This site on a DUF4242 domain-containing protein from bacteria poses a mixed chemical problem. Its loops offer hydrophobic side chains alongside exposed backbone, while the neighbouring helices carry amides and charges of both signs. A binder must cover the nonpolar surface and also replace the water it strips from polar groups.

Target sequence: MPRYIVERDFPGKLHLPTNDEGDRLCRKIVNTNAEEGVTWVHSYVSLDRTRTFCVYDAPSPEAIREVGQRNQLPVGSITEVSVLDPYFYLGTGHAGVETAAHSRLRTPWLPFSYVLA

Starting antibody Fv: VH: DVQLQESGPSLVKPSQTLSLTCSVTGDSQTFIAWSWIRKFPGNRLEYMGYVYKFAGPYYNPSLKSRISITRDTSKNQYYLDLNSVTTEDTATYYCANLQKGYWGQGTLVTVSA VL: DIVLTQSPATLSVTPGNSVSLSCRASQSVDDYVHWYQQKSHESPRLLIKYASRLESGIPSRFRGRGRGTRFRLSINSVETEDFGMYFCQQILRYPYTFGGGTKLEIK

In silico complex, binder last:
Amino acid sequence: MPRYIVERDFPGKLHLPTNDEGDRLCRKIVNTNAEEGVTWVHSYVSLDRTRTFCVYDAPSPEAIREVGQRNQLPVGSITEVSVLDPYFYLGTGHAGVETAAHSRLRTPWLPFSYVLA
Amino acid sequence: DVQLQESGPSLVKPSQTLSLTCSVTGDSQTFIAWSWIRKFPGNRLEYMGYVYKFAGPYYNPSLKSRISITRDTSKNQYYLDLNSVTTEDTATYYCANLQKGYWGQGTLVTVSA
Amino acid sequence: DIVLTQSPATLSVTPGNSVSLSCRASQSVDDYVHWYQQKSHESPRLLIKYASRLESGIPSRFRGRGRGTRFRLSINSVETEDFGMYFCQQILRYPYTFGGGTKLEIK
């Protein structure tokens, strides 16, 4: 499934309440998205709340535009992306022997544990 | 079916406030975004601004602090106030949900002494 | 603001002939252009979304194309109900701006 970042502008500043109304809105958005094969992975909101960067798995940009219309959300730029994850690289220094076992023996949390507060 | 209807005075004197209401009727479909657009004599369209249910309003800088767009979701009504009008504000005013492509019928407001 | 310039201002055509209307943006808007038709005493009617996607219920004689700064709306075999005003709108960046319109009239 292709992954996209969708940018949205809210010059008036996004204010989504954390109450029953907000919950119902989010559920409607998720259900509408699913009808077009769109999965909302998560979103980033700028600190001033004027921009969102939404991560979707979707079959096409057209599906994202369709759910944007149905959800009444602005759709700015849509950028197809792939994931670059540091854990993809933790096993590449080995000669390939027992790669699966080495991957299981790697402690991906070890760097985080070392810097853990 | 969903219907949007603008209402308000058809004549406003210069320096007064133009006040319009947008009412949403018909099939119950909860809009979350409402825009105001006006069409001047000579067919020029201007996007005035919007209000979202979950975000503050946006106003076209060309209207600066003269414009206010507000809502009353309990009445399913949305409001436009335009302060300090002049004859150049004479236009047909539309409320719209641009994302879904719904427009009201429009209401002509004439500003004259 | 992104300025949209439509041309021609008026286009006279005999029904049955085909026409093409132009919309030019002052800066790139990718394919973020909608097209509207507005007949006398009616509200605007959405025809084309995102430069080329036909809105549901709109006849297939309407076709949009373009990307970046140049956009066209084509009407194959114009019918008498097609006469009226046509507007392009950019929807990439606030404020969403409109072109000045093209009047399609009977020759």

Binder residues are marked VH or VL and numbered sequentially along each chain; all other residues are the target's. The structures are predicted and every outcome is computed from them, not measured. Each design is compared with the parent sequence, the best so far.

## Design 1: VH 32 and 56

VH Ile32 to Ser with VH Gly56 to Leu presumably makes the binder far inferior to the parent. In the parent, VH Ile32 rests against Gln72 and hydrogen-bonds to it through its backbone, while VH Gly56 pairs with the backbone of Gly12 and Lys13. The mutant cannot be placed reliably. Leucine may crowd that close approach, though serine also removes nonpolar surface.

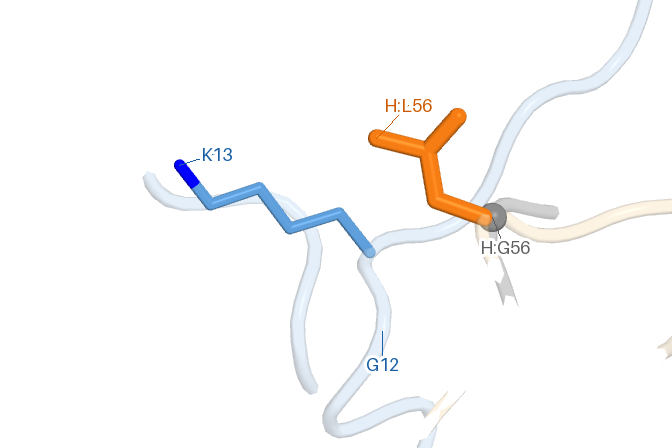
VH Gly56 to Leu near Gly12 and Lys13, with the old residue gray, the new orange and the target blue. Dashes in these pictures mark polar contacts in a single prediction; only those that persist from model to model count as bonds in the text.

## Design 2: VH 54, VL 53 and 96

For VH Phe54 to Tyr, VL Arg53 to Leu and VL Tyr96 to Ser, the predicted verdict is a severely impaired binder. VH Phe54 normally nestles among Phe10, Leu14, Leu16 and Leu73, VL Arg53 pairs with Glu66, and VL Tyr96 grazes Pro74. No dependable complex emerges. Burying a hydroxyl in that hydrophobic cluster is one possible cost.

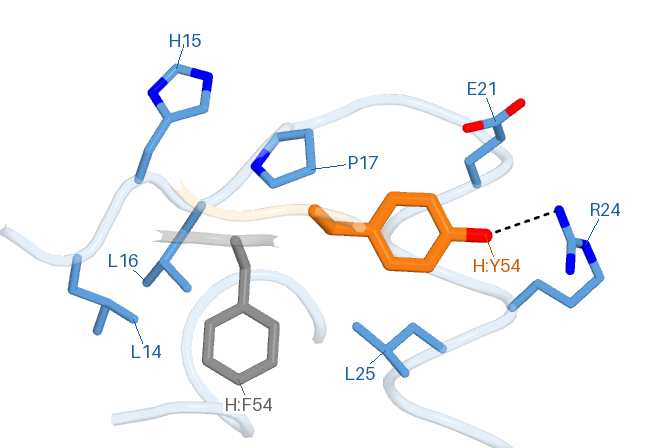
VH Phe54 to Tyr near Leu14, His15, Leu16 and Leu25.

## Design 3: VH 31, 54 and 99

With VH Phe31 to Arg, VH Phe54 to Ile and VH Gln99 to Ser, predicted affinity falls sharply. Arginine gives up a faint contact with Gln72, and serine engages Gln69 instead of Gln72. Isoleucine retains Phe10, Leu14 and the backbone bond to His15, but loses Leu16 and Leu73. These simultaneous losses leave the cause open.

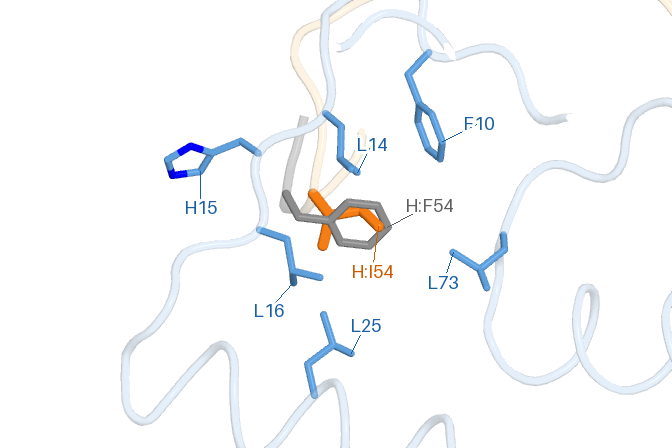
VH Phe54 to Ile among Phe10, Leu14, Leu16 and Leu73.

## Design 4: VH 53 and VL 53

Combining VH Lys53 to Gln with VL Arg53 to Asn strengthens predicted binding, and both mutations carry forward. VH Gln53 replaces a salt bridge to Glu21 with a neutral hydrogen bond. VL Asn53 abandons the arginine's contacts with Glu62 and Glu66, and VH Ile32 gains Leu25. These ion pairs may not have repaid the cost of desolvating their charges.

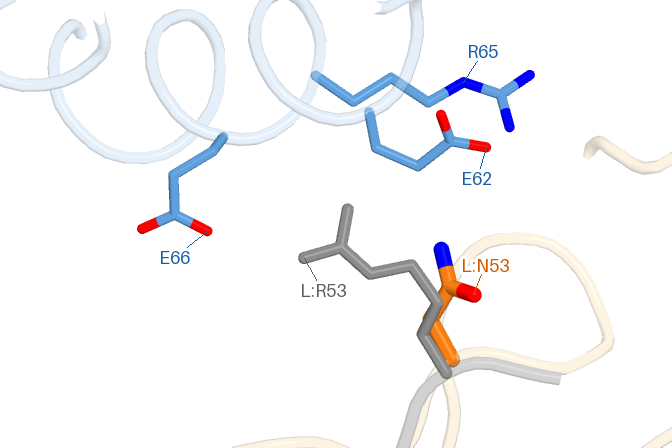
VL Arg53 to Asn near Glu62, Arg65 and Glu66.

## Design 5: VH 31 and 58, VL 32

VH Phe31 to Met, VH Tyr58 to Met and VL Tyr32 to Asp together hurt modelled binding badly. The parent's rings at VH 31 and 58 lie against Gln72 and Pro11, while VL Tyr32 hydrogen-bonds to Arg65 and the Gly76 backbone. The mutant's placement is uncertain. Flexible methionines may pack less well, and aspartate may sit poorly near backbone carbonyls.

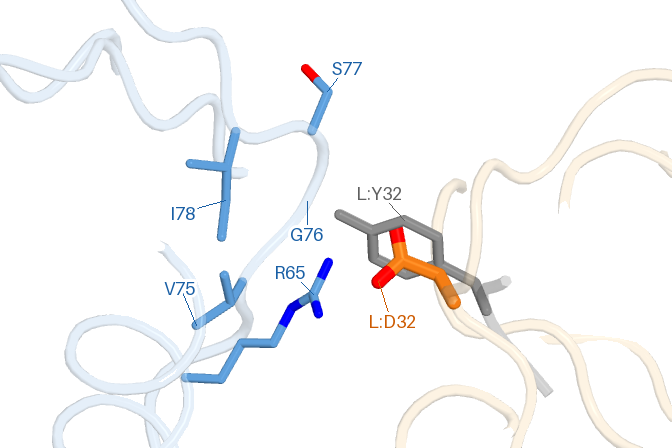
VL Tyr32 to Asp near Arg65, Val75 and Gly76.

## Design 6: VH 54, 98 and 101

VH Phe54 to Ile, VH Leu98 to Phe and VH Gly101 to Gln presumably make the binder superior, and all are retained. Isoleucine holds Phe10, Leu14 and Leu16 but releases Leu25 and Leu73. The other positions previously had no stable contact. Now VH Phe98 covers Gln72 and Pro74 and bonds to Gln72 through its backbone, while VH Gln101 reaches Gln69. CDR-H1 loses its backbone bonds to Gln72, but VH Tyr52 gains a bond to that residue's backbone. Since isoleucine also appears in design 3, the gain plausibly comes from CDR-H3.

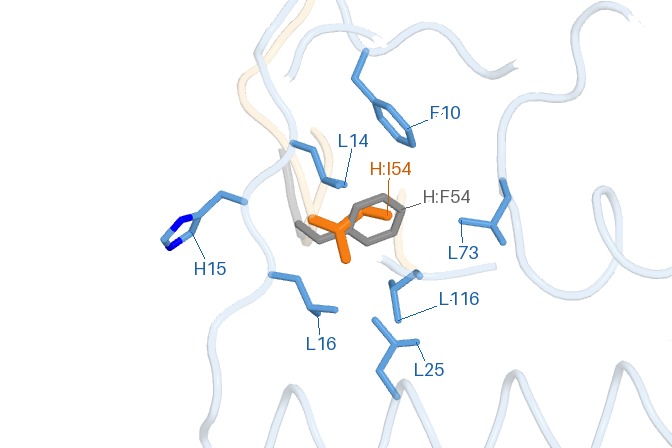
VH Phe54 to Ile beside Phe10, Leu14, Leu16, Leu25 and Leu73.

## Design 7: VH 31, 50 and 52

The variant with VH Phe31 to Ser, VH Tyr50 to Leu and VH Tyr52 to Asn is predicted to be greatly impaired. Serine only skims Gln72, where phenylalanine packed, and leucine loses a marginal contact with Pro11. Asparagine forfeits the tyrosine's packing on Phe10 and Pro74 and its bond to the Gln72 backbone. That ring, which joins both loops, seems the costliest loss.

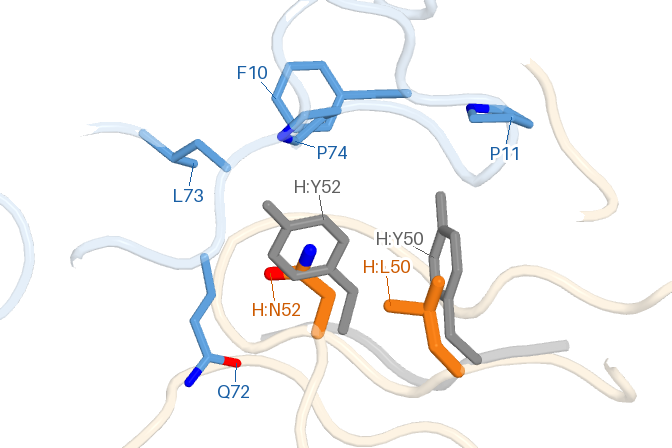
VH Tyr52 to Asn and VH Tyr50 to Leu near Phe10, Pro11, Gln72 and Pro74.

## Design 8: VH 50 and 58

With VH Tyr50 to Phe and VH Tyr58 to Phe, expected affinity drops steeply. Both rings meet Pro11 as before, lightly from VH 50 and more fully from VH 58. Only the hydroxyls are gone, and the contacts do not explain the loss.

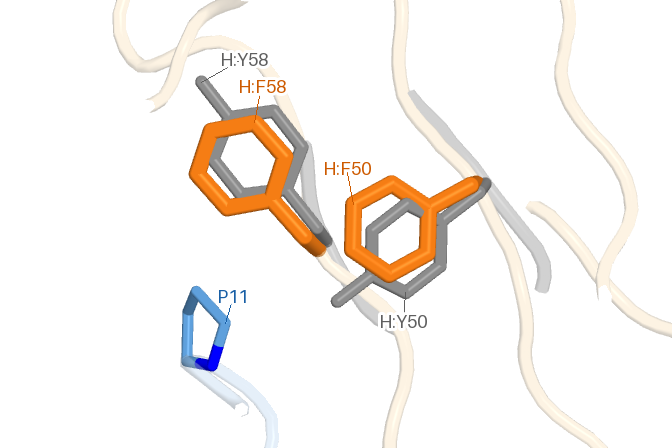
VH Tyr58 to Phe and VH Tyr50 to Phe beside Pro11.

## Design 9: VL 31 and 32

VL Asp31 to Glu with VL Tyr32 to Asn strengthens computed binding, and this pair joins the parent sequence. Glutamate keeps the salt bridge to Arg65 and adds packing, despite approaching the like charge of Glu62. Asparagine trades the tyrosine's bonds to Arg65 and Gly76 for one to the Val75 backbone. Unlike aspartate, its amide can donate a hydrogen bond, which may suit this loop. The backbones of VH Thr30 and VH Ile32 also regain Gln72.

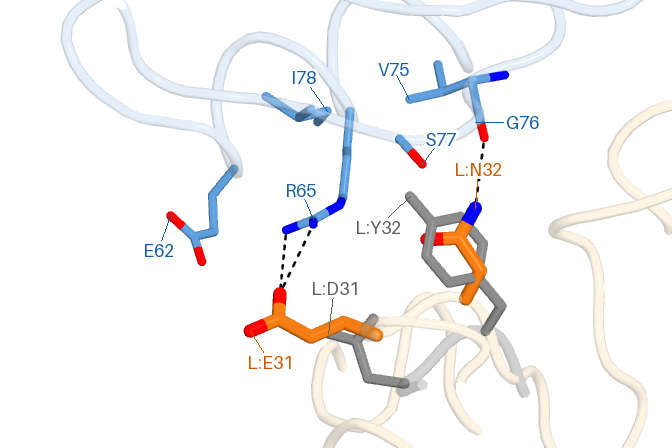
VL Tyr32 to Asn and VL Asp31 to Glu near Glu62, Arg65, Val75 and Gly76.

## Design 10: VH 55, VL 31 and 49

VH Ala55 to His, VL Glu31 to Gln and VL Lys49 to Asn hurt predicted binding severely. Histidine lies against His15 and Leu16 rather than Phe10, which VH Tyr52 also loses. Glutamine reduces the Arg65 salt bridge to a hydrogen bond, while VL 49 still just brushes Gln69. The bulkier histidine may displace CDR-H2.

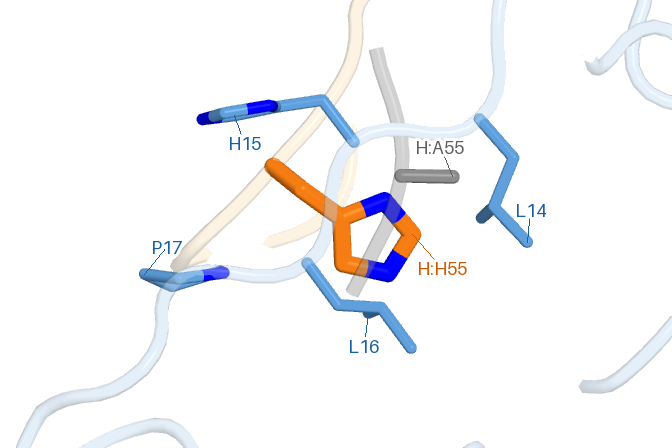
VH Ala55 to His near Leu14, His15 and Leu16, with the old binder laid onto the new pose.

## Design 11: VH 32 and VL 94

VH Ile32 to Met with VL Tyr94 to Trp presumably leaves the binder far inferior. Methionine still touches Gln72, but the backbone bond disappears. Tryptophan keeps Pro11 and loses Asp9. VH Ile54 also parts from Phe10, and VH Gly56 from Gly12, suggesting a disturbed fit along this loop.

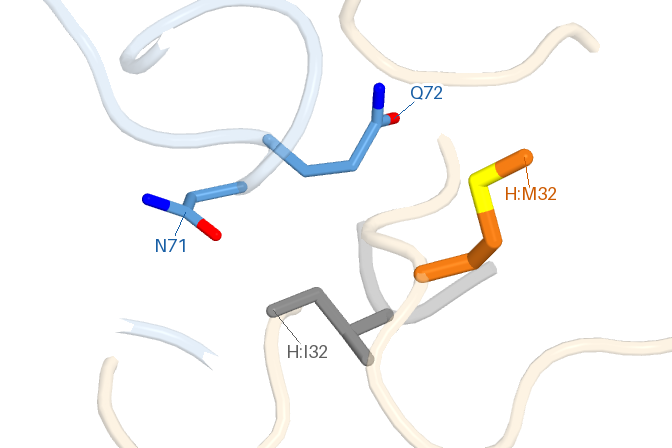
VH Ile32 to Met near Asn71 and Gln72.

## Design 12: VL 91 and 94

For VL Ile91 to Ser and VL Tyr94 to Trp, the modelled verdict is a heavily impaired binder. Serine, like isoleucine, hardly reaches Val75. Tryptophan loses Asp9 and most of its contact with Pro11, and VH Ile54 again leaves Phe10. The recurrence suggests that the indole is too large here.

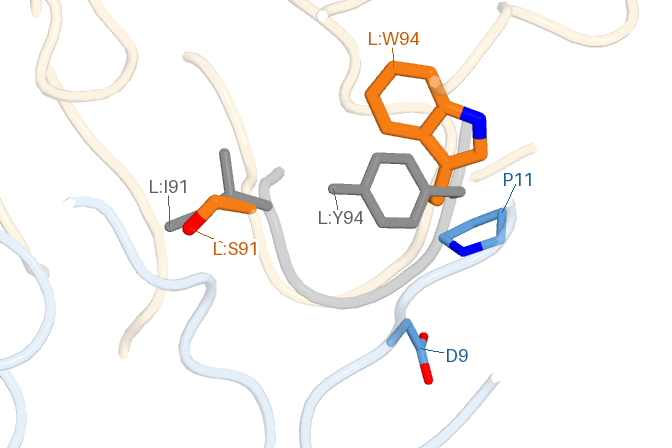
VL Tyr94 to Trp and VL Ile91 to Ser, shown with Asp9 and Pro11.

## Design 13: VH 31 and 99

With VH Phe31 to Tyr and VH Gln99 to Ser, predicted affinity stays about level, so the parent stands. Tyrosine packs more fully on Gln72. Serine keeps Gln69 and exchanges packing on Gln72 for hydrogen bonds. CDR-H1 loses its backbone bonds to Gln72 as CDR-H3 gains bonds, an apparently even trade.

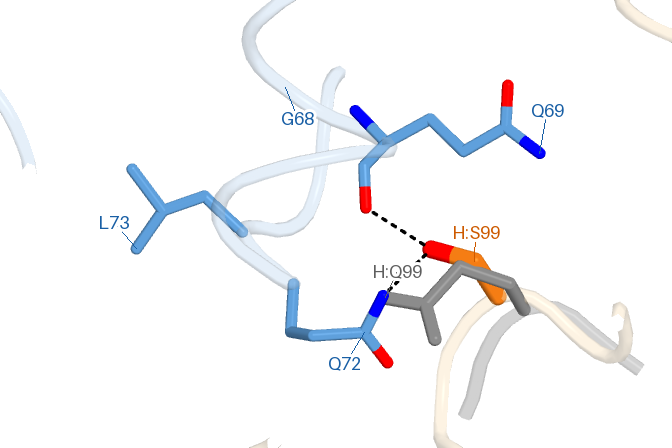
VH Gln99 to Ser near Gln69 and Gln72.

## Design 14: VH 99, VL 30 and 91

VH Gln99 to Ser, VL Asp30 to Glu and VL Ile91 to Ser leave computed binding essentially unchanged and are not kept. VH Ser99 repeats its bonds to Gln69 and Gln72, glutamate preserves the bond to Ser77 and adds packing, and VL 91 remains marginal. Tolerance of VL Ser91 here further implicates tryptophan in design 12.

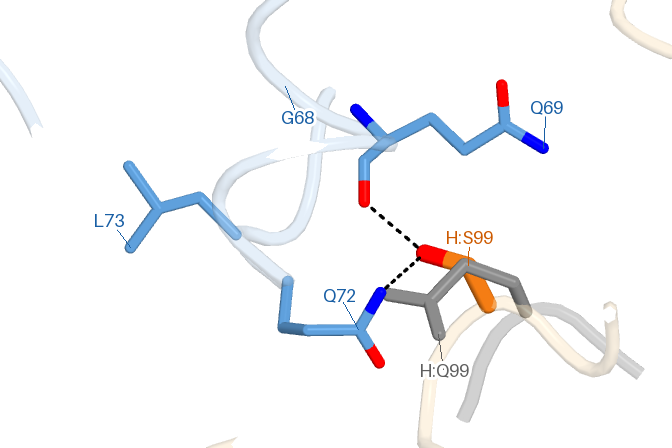
VH Gln99 to Ser beside Gly68, Gln69, Gln72 and Leu73.

## Design 15: VH 57 and VL 50

VH Pro57 to Leu with VL Tyr50 to Met greatly hurts expected binding. Leucine grazes Gly12 as proline did, and methionine still lies on Arg65, although CDR-H1 loses contacts with Gln72. The mutated residues' contacts explain little. Proline's rigidity or an aromatic face against arginine may matter.

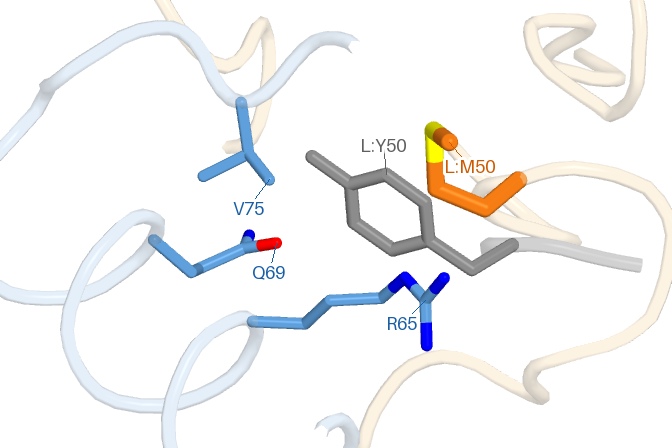
VL Tyr50 to Met near Arg65, Gln69 and Val75.

## Design 16: VH 30 and 31

VH Thr30 to Ala with VH Phe31 to His presumably leaves the binder on par with the parent, which remains in place. Alanine preserves the backbone bond to Gln72, which needs no particular side chain. Histidine touches Gln72 as faintly as phenylalanine.

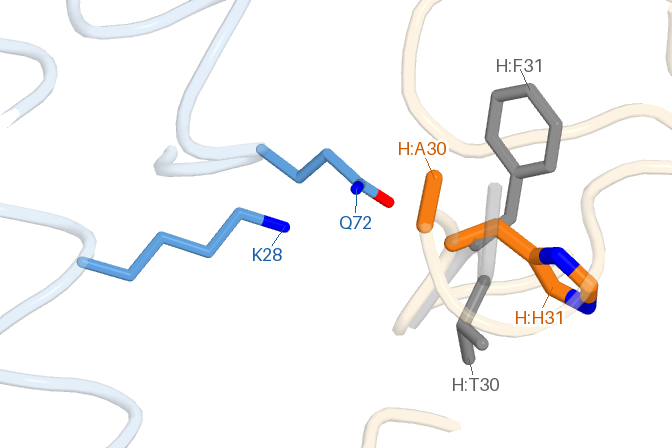
VH Thr30 to Ala and VH Phe31 to His near Lys28 and Gln72.

## Design 17: VH 54 and 98, VL 31

VH Ile54 to Val, VH Phe98 to Thr and VL Glu31 to Ser yield a roughly equivalent binder in prediction and are not adopted. Valine keeps Leu14 and His15 but loses Phe10 and Leu16. Threonine leaves Gln72 and Pro74, and serine sheds both the Arg65 salt bridge and the proximity to Glu62. New contacts from VH Asn97 and VH Lys100 to Gln72, and VH Ile32 to Leu25, may compensate.

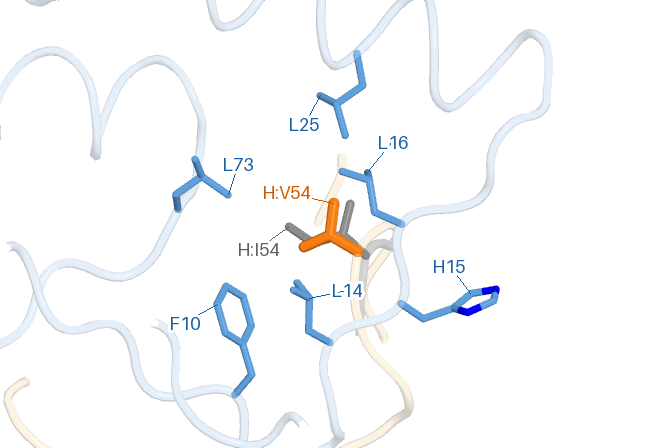
VH Ile54 to Val among Phe10, Leu14, His15 and Leu16.

## What the site asks of a binder

The best sequence is design 9, which includes the mutations of designs 4 and 6. It is predicted to bind far better than the starting antibody, with a confidently modelled interface.

Final sequence: VH: DVQLQESGPSLVKPSQTLSLTCSVTGDSQTFIAWSWIRKFPGNRLEYMGYVYQIAGPYYNPSLKSRISITRDTSKNQYYLDLNSVTTEDTATYYCANFQKQYWGQGTLVTVSA VL: DIVLTQSPATLSVTPGNSVSLSCRASQSVDENVHWYQQKSHESPRLLIKYASNLESGIPSRFRGRGRGTRFRLSINSVETEDFGMYFCQQILRYPYTFGGGTKLEIK

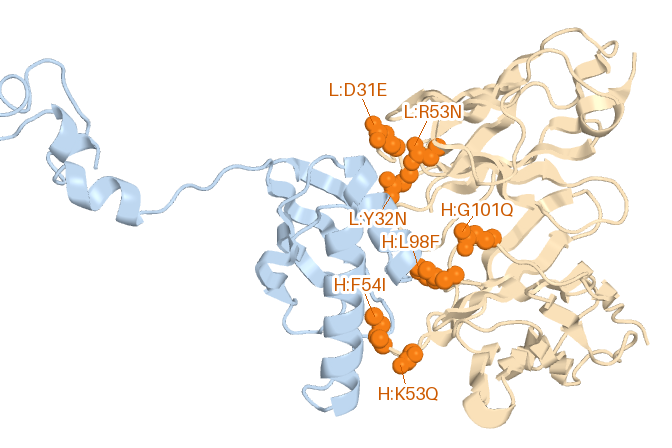
The final complex, with the target pale blue, the binder pale orange and the mutated side chains as orange spheres.

The predictions favor a CDR-H2 that follows the target's backbone from Gly12 to His15, with a hydrophobic residue at VH 54 and small ones at VH 55 and 56. Tyrosines at VH 52, VH 58 and VL 94 cover Phe10, Pro11 and Pro74. Gln72 wants hydrogen-bond partners, which either CDR-H1 or CDR-H3 can supply.

At the polar rim, the favored designs carry neutral amides at VH 53, VL 53 and VL 32. VH Phe98 and VL Glu31 arrive with improvements but appear replaceable.

The changes to avoid are added bulk at VH 55, VH 56 or VL 94, replacement of VH Tyr52, and removal of both hydroxyls at VH 50 and 58. VH Ile32, VH Pro57 and VL Tyr50 are also safer kept. Because every design combines mutations, these preferences remain inferences.